A binder for this site on the EfeO-type cupredoxin-like domain-containing protein of a Thermoleophilaceae bacterium faces a mixed chemical problem. The surface is mostly loops and strands, with greasy side chains lying among charges and backbone groups. Covering the greasy parts is generally favorable, but a polar group that loses its water needs a new partner.

The target sequence: MRAASVLLFAGASILSAGCSDAPDDRPARSVTVPPSKAVEIRAEEYRFDPGRVVVKEAGAGARLRIVMRNRGKLAHNLNVRKEDRDLASIRSFPPGQERAVSASLTPGDYELVCTVADHEDLGMVGKLEVR

The starting minibinder: QQYVVEEMDEDFIESQIRWYAERFPDPEKAREFKRKAEEIRSDDEFEDLVSEMQREIEREYFRR

Co-folded model of the target and the binder:
Amino acid sequence: MRAASVLLFAGASILSAGCSDAPDDRPARSVTVPPSKAVEIRAEEYRFDPGRVVVKEAGAGARLRIVMRNRGKLAHNLNVRKEDRDLASIRSFPPGQERAVSASLTPGDYELVCTVADHEDLGMVGKLEVR
Amino acid sequence: QQYVVEEMDEDFIESQIRWYAERFPDPEKAREFKRKAEEIRSDDEFEDLVSEMQREIEREYFRR
């Protein structure tokens, strides 16, 4: 059911292009911060909140502090990814805890990804834009 | 990600695995995962084990 259910629903959604207009594709919450402010993210099943972070006025790049709180019921991690490379990571940790990582990032578009189990396939991804 | 690698000490690994072991419905699985945790040498191995344990928990509680 898991992979087949996702594939079947995704396939049906592709075959029924209009279905993607209604379901869980609502825009993620977006925040914009300066590079001096910590990027604060909440994790739950199966999303990051905010799902999109814009770091503005980063110049040639920024050293960012990324703080994640696990507000879910399951373990979650956070990987800052670009071009299939993880550039910074917060290791998996249980609900009710908070962890942080610092990362030096150049301007560009990055993904936030939870790689625990199948959470990425369930939609636990976000965006980090450094401008 | 040197910081993440340097924090992979026995206390952190043990505390994370203990959290999962206390929540398994099957104590045999809990013992199996605790033994696997003793062999962890890298962040990738830690995350792989967490994912394996999490799939077992999710099958029992949240997923099919």

All structures and outcomes here are computed rather than measured, with binding changes reflecting how a structure prediction model rates each interface. A script picks substitutions and applies them to the best design so far, called the reference. The binder has 64 residues, so higher numbers belong to the target; lower-numbered target residues are labeled as such.

The first design is Glu47→Arg/Phe62→Met. Judged against the starting reference, its predicted hold is neither firmer nor looser. Glu47, in the binder's third helix, hydrogen-bonds to target Asn77 and Ser92. Arginine instead reaches Asn79, Ser89 and Thr115 and forms a salt bridge with Asp86, so one polar network may be compensating for another. Methionine rests on target Leu74 as phenylalanine does. Neither substitution is kept.

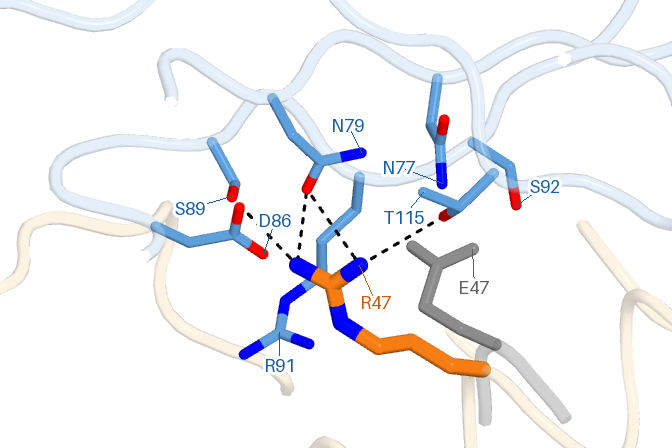
Glu47→Arg, with the old side chain gray, the new one orange, and target residues including Asn77, Asp86 and Ser92 blue. The close-ups each come from a single predicted structure, whose polar contacts are dashed; the text goes by what most predictions agree on, which may be fewer bonds.

With Met8→Leu/Gln54→Asp in place, the binder is predicted to outperform the reference. Loop position 8 lies against target Arg91 either way. In the third helix, Asp54 stays against Leu74 and Val116 but exchanges glutamine's hydrogen bond to the Ala75 backbone for one to His119, while binder Glu58 gains a bond to target Tyr46. A short carboxylate plausibly suits the histidine, though the two substitutions cannot be credited separately. Both carry forward.

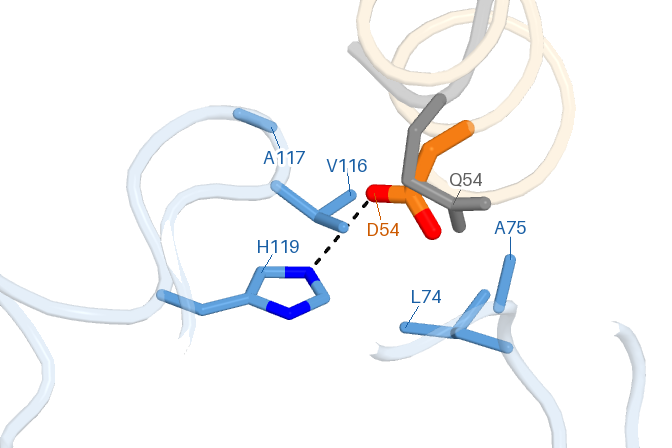
Gln54→Asp among target Leu74, Ala75, Val116 and His119.

Ser51→Asn sharply decreases predicted affinity. Both side chains touch target Ala117 and hydrogen-bond to its backbone, but asparagine also presses on Val116, which binder Val50 stops contacting. This part of the third helix probably sits too close to the target loop to accommodate extra bulk. Serine stays.

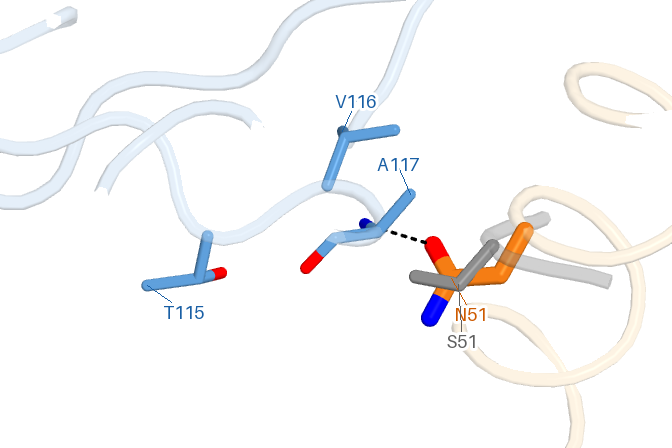
Ser51→Asn beside target Thr115, Val116 and Ala117.

The Glu47→Thr/Arg55→Leu design has a looser modelled hold than the reference. Leucine preserves position 55's contact with target Ala117. Threonine, however, only grazes Asn77 and Thr115, apparently too short to reproduce glutamate's hydrogen bonds, and binder Asp54 loses its bond to His119. The pair is dropped.

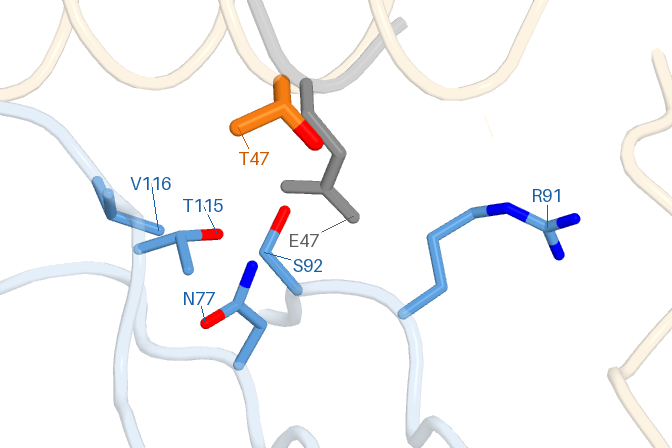
Glu47→Thr with target Asn77, Ser92 and Thr115.

With Tyr3→Met, the binder roughly matches the reference in predicted binding. Tyrosine, in the binder's N-terminal tail, lies against target Leu87, Ala88 and Ala103, whereas methionine finds no lasting partner. Those ring contacts seem to contribute little in this design, and the reference is unchanged.

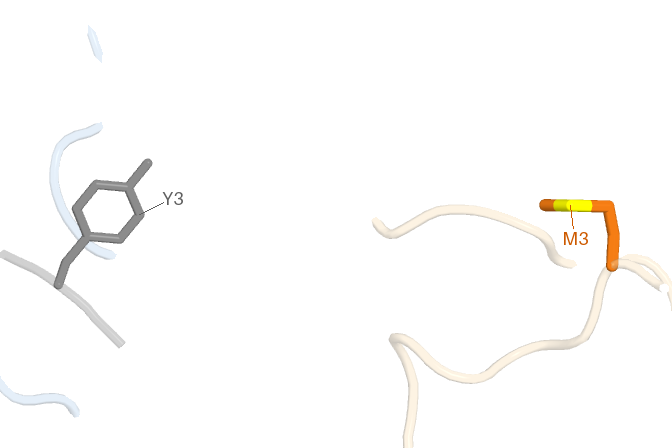
Tyr3→Met, with the old binder overlaid on the new pose and no target residue near enough to draw.

Expected affinity falls steeply for Tyr3→Ile/Phe12→Leu/Ser51→Tyr. The original residues touch the target's Leu87 region, Arg91 and Ala117, respectively, but the variant cannot be placed reliably, so it offers no new contacts to interpret. A large ring at position 51 would fit the crowding suspected with asparagine, although the other substitutions may share the blame. None is kept.

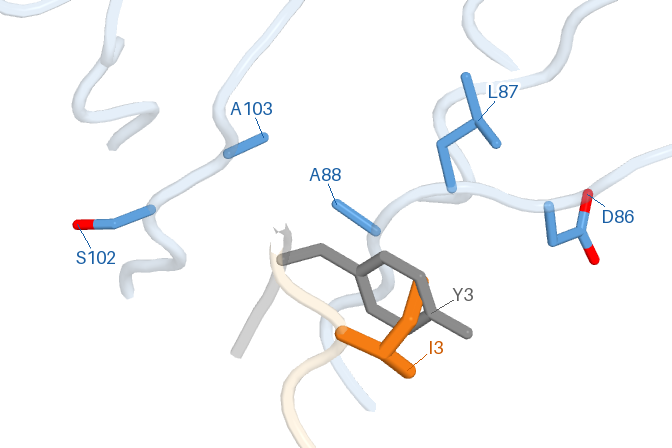
Tyr3→Ile with target Leu87, Ala88 and Ala103.

Gln1→Phe/Glu47→Leu/Ile57→Thr gives a far looser predicted hold. In the reference, Gln1 in the tail and Ile57 in the third helix only brush the target, while Glu47 bonds to Asn77 and Ser92. Leucine's side chain cannot make those bonds, which makes it a reasonable suspect, but the variant's binding arrangement is too uncertain to confirm this. The reference stands.

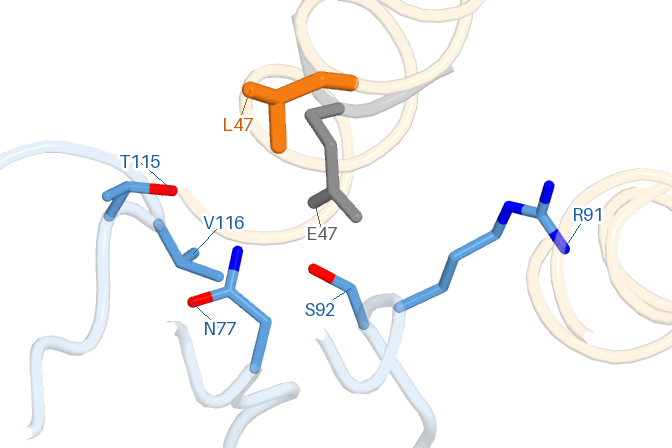
Glu47→Leu, with the variant overlaid on the earlier pose beside target Asn77, Ser92 and Thr115.

Carrying Gln16→Val, the binder is predicted to outperform the reference. Glutamine in the first helix contacts target Phe93 and Pro94. Valine keeps the proline contact, and nearby binder Trp19 gains one with Leu74. A compact nonpolar side chain may suit the proline ring while letting the tryptophan settle against the target. Val16 is adopted.

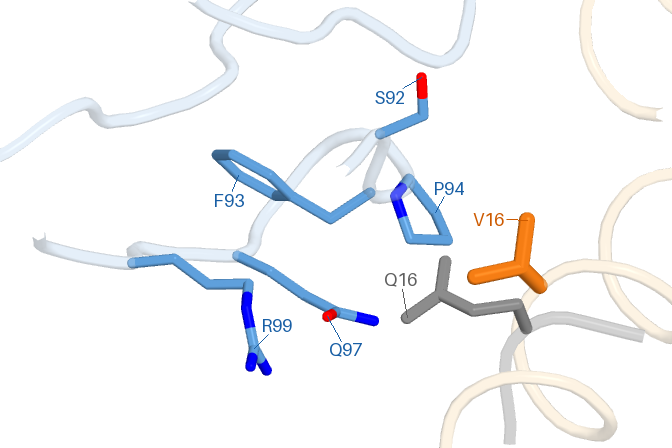
Gln16→Val near target Phe93 and Pro94.

Computed affinity increases with Val5→Glu/Tyr20→Met. Neither residue at tail position 5 has a steady target partner, and methionine in the first helix touches target Ala75 just as tyrosine does. The contacts do not explain the gain. Both substitutions join the reference.

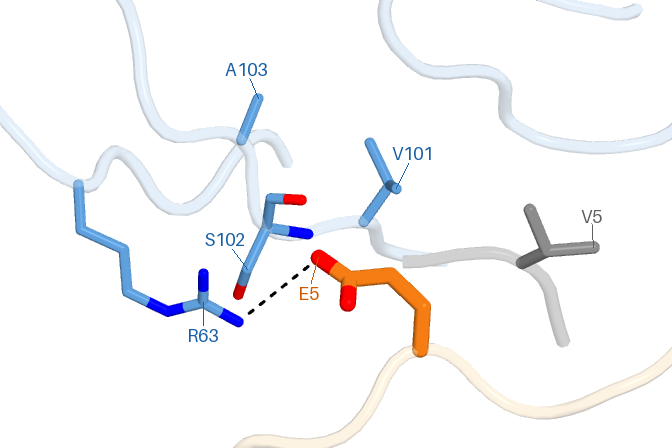
Val5→Glu near target Val101, Ser102 and Ala103, with the old binder overlaid on the new pose.

For Gln2→Pro/Phe12→Glu/Glu14→Ala, the predicted hold is about the same as the reference's. Phe12, in the first helix, lies against target Arg91, Phe93 and Arg99; glutamate replaces that packing with a salt bridge to Arg99, possibly an even trade. Pro2 only skims Ser104, and position 14 has no steady contact before or after. These substitutions are left behind.

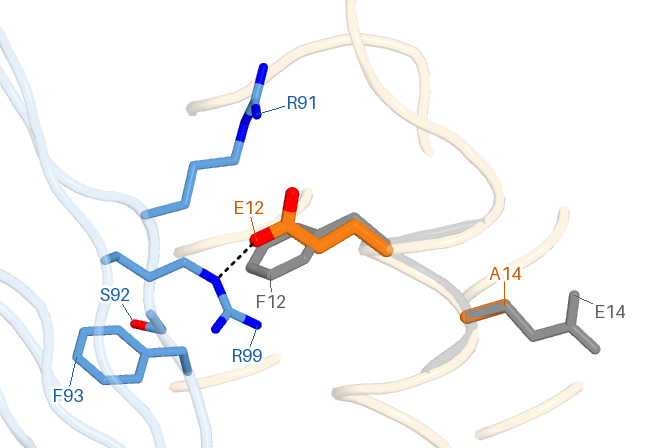
Phe12→Glu/Glu14→Ala with target Arg91, Phe93 and Arg99.

With Gln2→Glu/Val16→Ala, the binder falls far short of the reference in predicted binding. Glu2 makes glancing contact with target Arg63, Ala103 and Ser104, where glutamine has no steady partner. Val16 touches Ser92, Phe93 and Pro94 only lightly in this reference, and alanine retains just a trace of the proline contact. A methyl group may be too small here, but such faint contacts hardly account for so large a loss. Both are discarded.

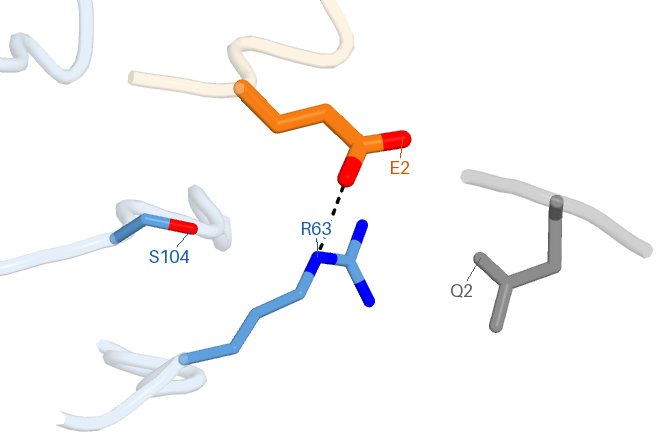
Gln2→Glu near target Arg63 and Ser104, with the old binder overlaid on the new pose.

Leu8→Ile/Glu58→Gln decreases predicted affinity. Position 8 grazes target Arg91 in both forms. Glu58, in the third helix, hydrogen-bonds to target Tyr46 and His119 despite sitting near negatively charged Asp118. Glutamine removes that repulsion and bonds to the target's Tyr46 and Asp118, but loses His119, while binder Asp54 now lies near Asp118. The histidine bond may be worth more than the relief of like charges. The pair is not kept.

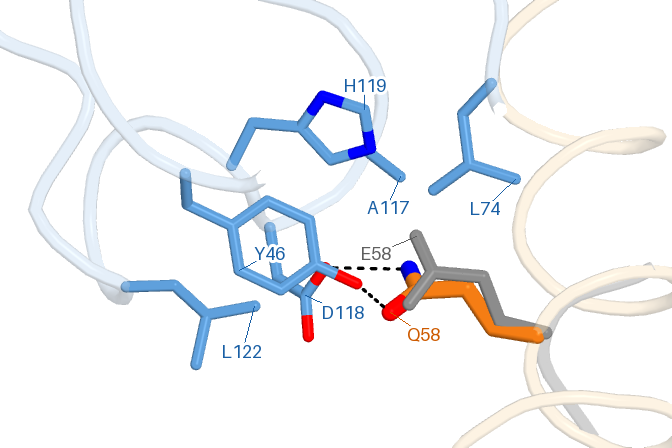
Glu58→Gln among target Tyr46, Leu74, Asp118 and His119.

Judged against the reference, Trp19→Tyr/Glu58→His has a looser computed hold. Tyrosine keeps tryptophan's contacts with target Pro94 and Pro95 and adds a hydrogen bond to the Lys73 backbone, but gives up Leu74. His58 scarcely reaches target Tyr46 and makes neither of glutamate's hydrogen bonds. Binder Phe62 also comes away from Lys73 and Leu74. Lost packing, lost bonds or both could be responsible, and the reference remains.

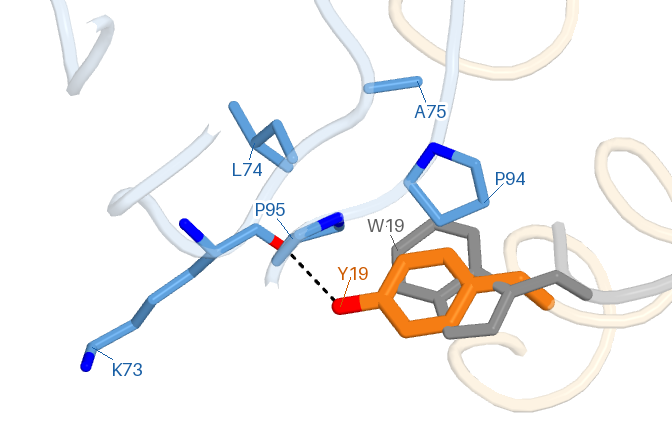
Trp19→Tyr beside target Lys73, Leu74, Pro94 and Pro95.

With Val50→Ala alone, the binder is predicted to underperform by a wide margin. Valine fits against target Ser92 and Val116, which alanine hardly reaches, and the bond from binder Asp54 to His119 disappears too. The branched side chain seems to fill the space between two target loops and steady the third helix. Valine stays.

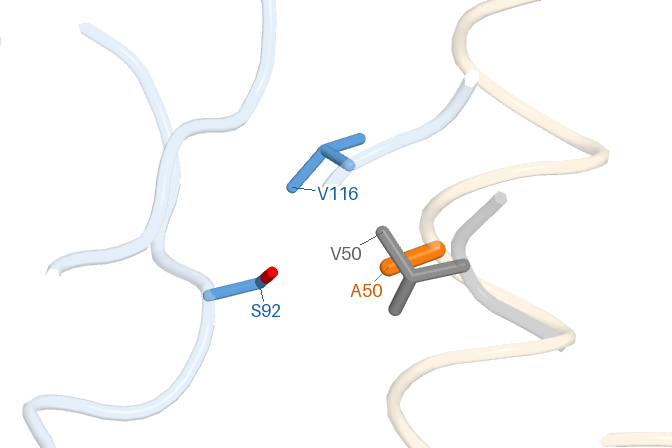
Val50→Ala with target Ser92 and Val116.

Modelled affinity decreases for Tyr3→Asn/Phe12→Met/Arg64→Tyr. Position 3 has no stable target contact in either design. Met12 reduces phenylalanine's broad packing to a light touch on Arg99. At the binder's C-terminus, tyrosine forfeits arginine's hydrogen bond to target Tyr46 and salt bridge with Asp118. Either loss could matter, and all three substitutions are dropped.

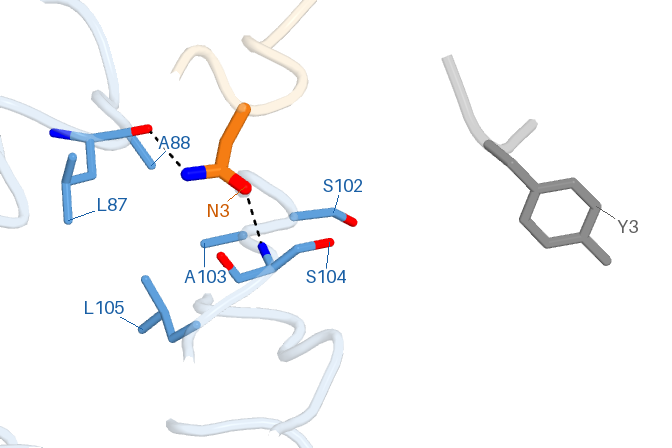
Tyr3→Asn near target Leu87, Ala88 and Ala103, with the old binder overlaid on the new pose.

Gln2→Pro/Val4→Tyr/Glu7→Pro gives a firmer predicted hold than the reference. Positions 2 and 4, previously without steady partners, now engage the target: Pro2 lies along Asp86 through Ser89, and Tyr4 rests on Ser89 and Arg91. Between them, binder Tyr3 forms backbone-to-backbone hydrogen bonds with Leu87 and Ser89, as a strand does when joining a sheet. Pro7, like the glutamate it replaces, only brushes Arg91. The prolines may stiffen the tail while tyrosine adds packing, but Pro2 brought no net gain in its earlier combination, so the credit goes to the set. All three are adopted.

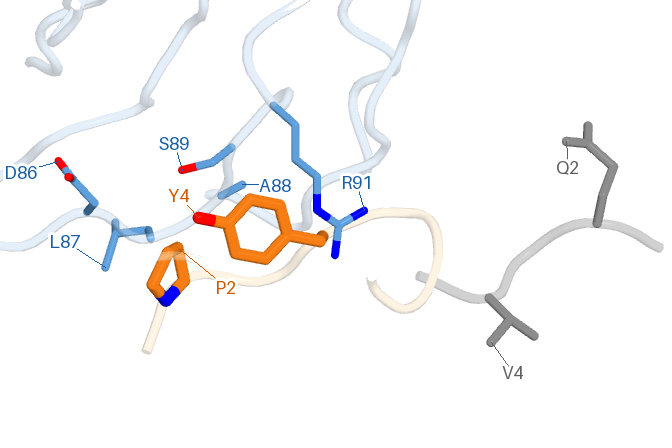
Gln2→Pro/Val4→Tyr along target Asp86 through Ser89 and Arg91, with the old binder overlaid on the new pose.

This design is the best overall, with a confidently modelled interface and far better predicted binding than the start. It carries Gln2→Pro/Val4→Tyr/Val5→Glu/Glu7→Pro/Met8→Leu/Gln16→Val/Tyr20→Met/Gln54→Asp.

Its sequence: QPYYEEPLDEDFIESVIRWMAERFPDPEKAREFKRKAEEIRSDDEFEDLVSEMDREIEREYFRR

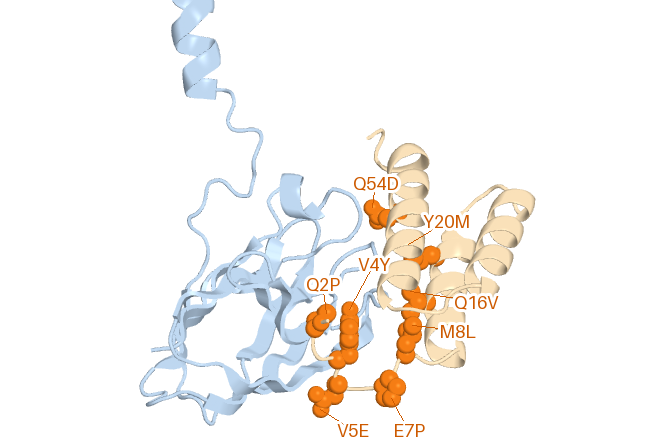
The final complex, with the target pale blue, the binder pale orange and side chains that differ from the start as orange spheres.

The predictions favor a binder whose third helix combines close fit with polar reach. Valine at 50 and a small serine at 51 have the clearest support, since shrinking the first or enlarging the second is very costly by itself. Combined substitutions suggest a long polar side chain at 47, where glutamate meets target Asn77 and Ser92, and carboxylates at 54 and 58 for target His119. Just beyond, binder Phe62 covers target Leu74 and Arg64 pairs with Asp118.

On the first helix, the favored face is mostly nonpolar: valine at 16, tryptophan at 19 against the target's Leu74, Pro94 and Pro95, methionine at 20 on Ala75, and phenylalanine at 12 against Arg91 and Arg99, though glutamate appears tolerable there. The tail does best paired with the target strand at Leu87 and Ser89. The predictions argue against bulk at 51 and alanine at 50 and, less directly, against alanine at 16, short or greasy residues at 47, and removing the charge at 58 merely because another acid sits nearby.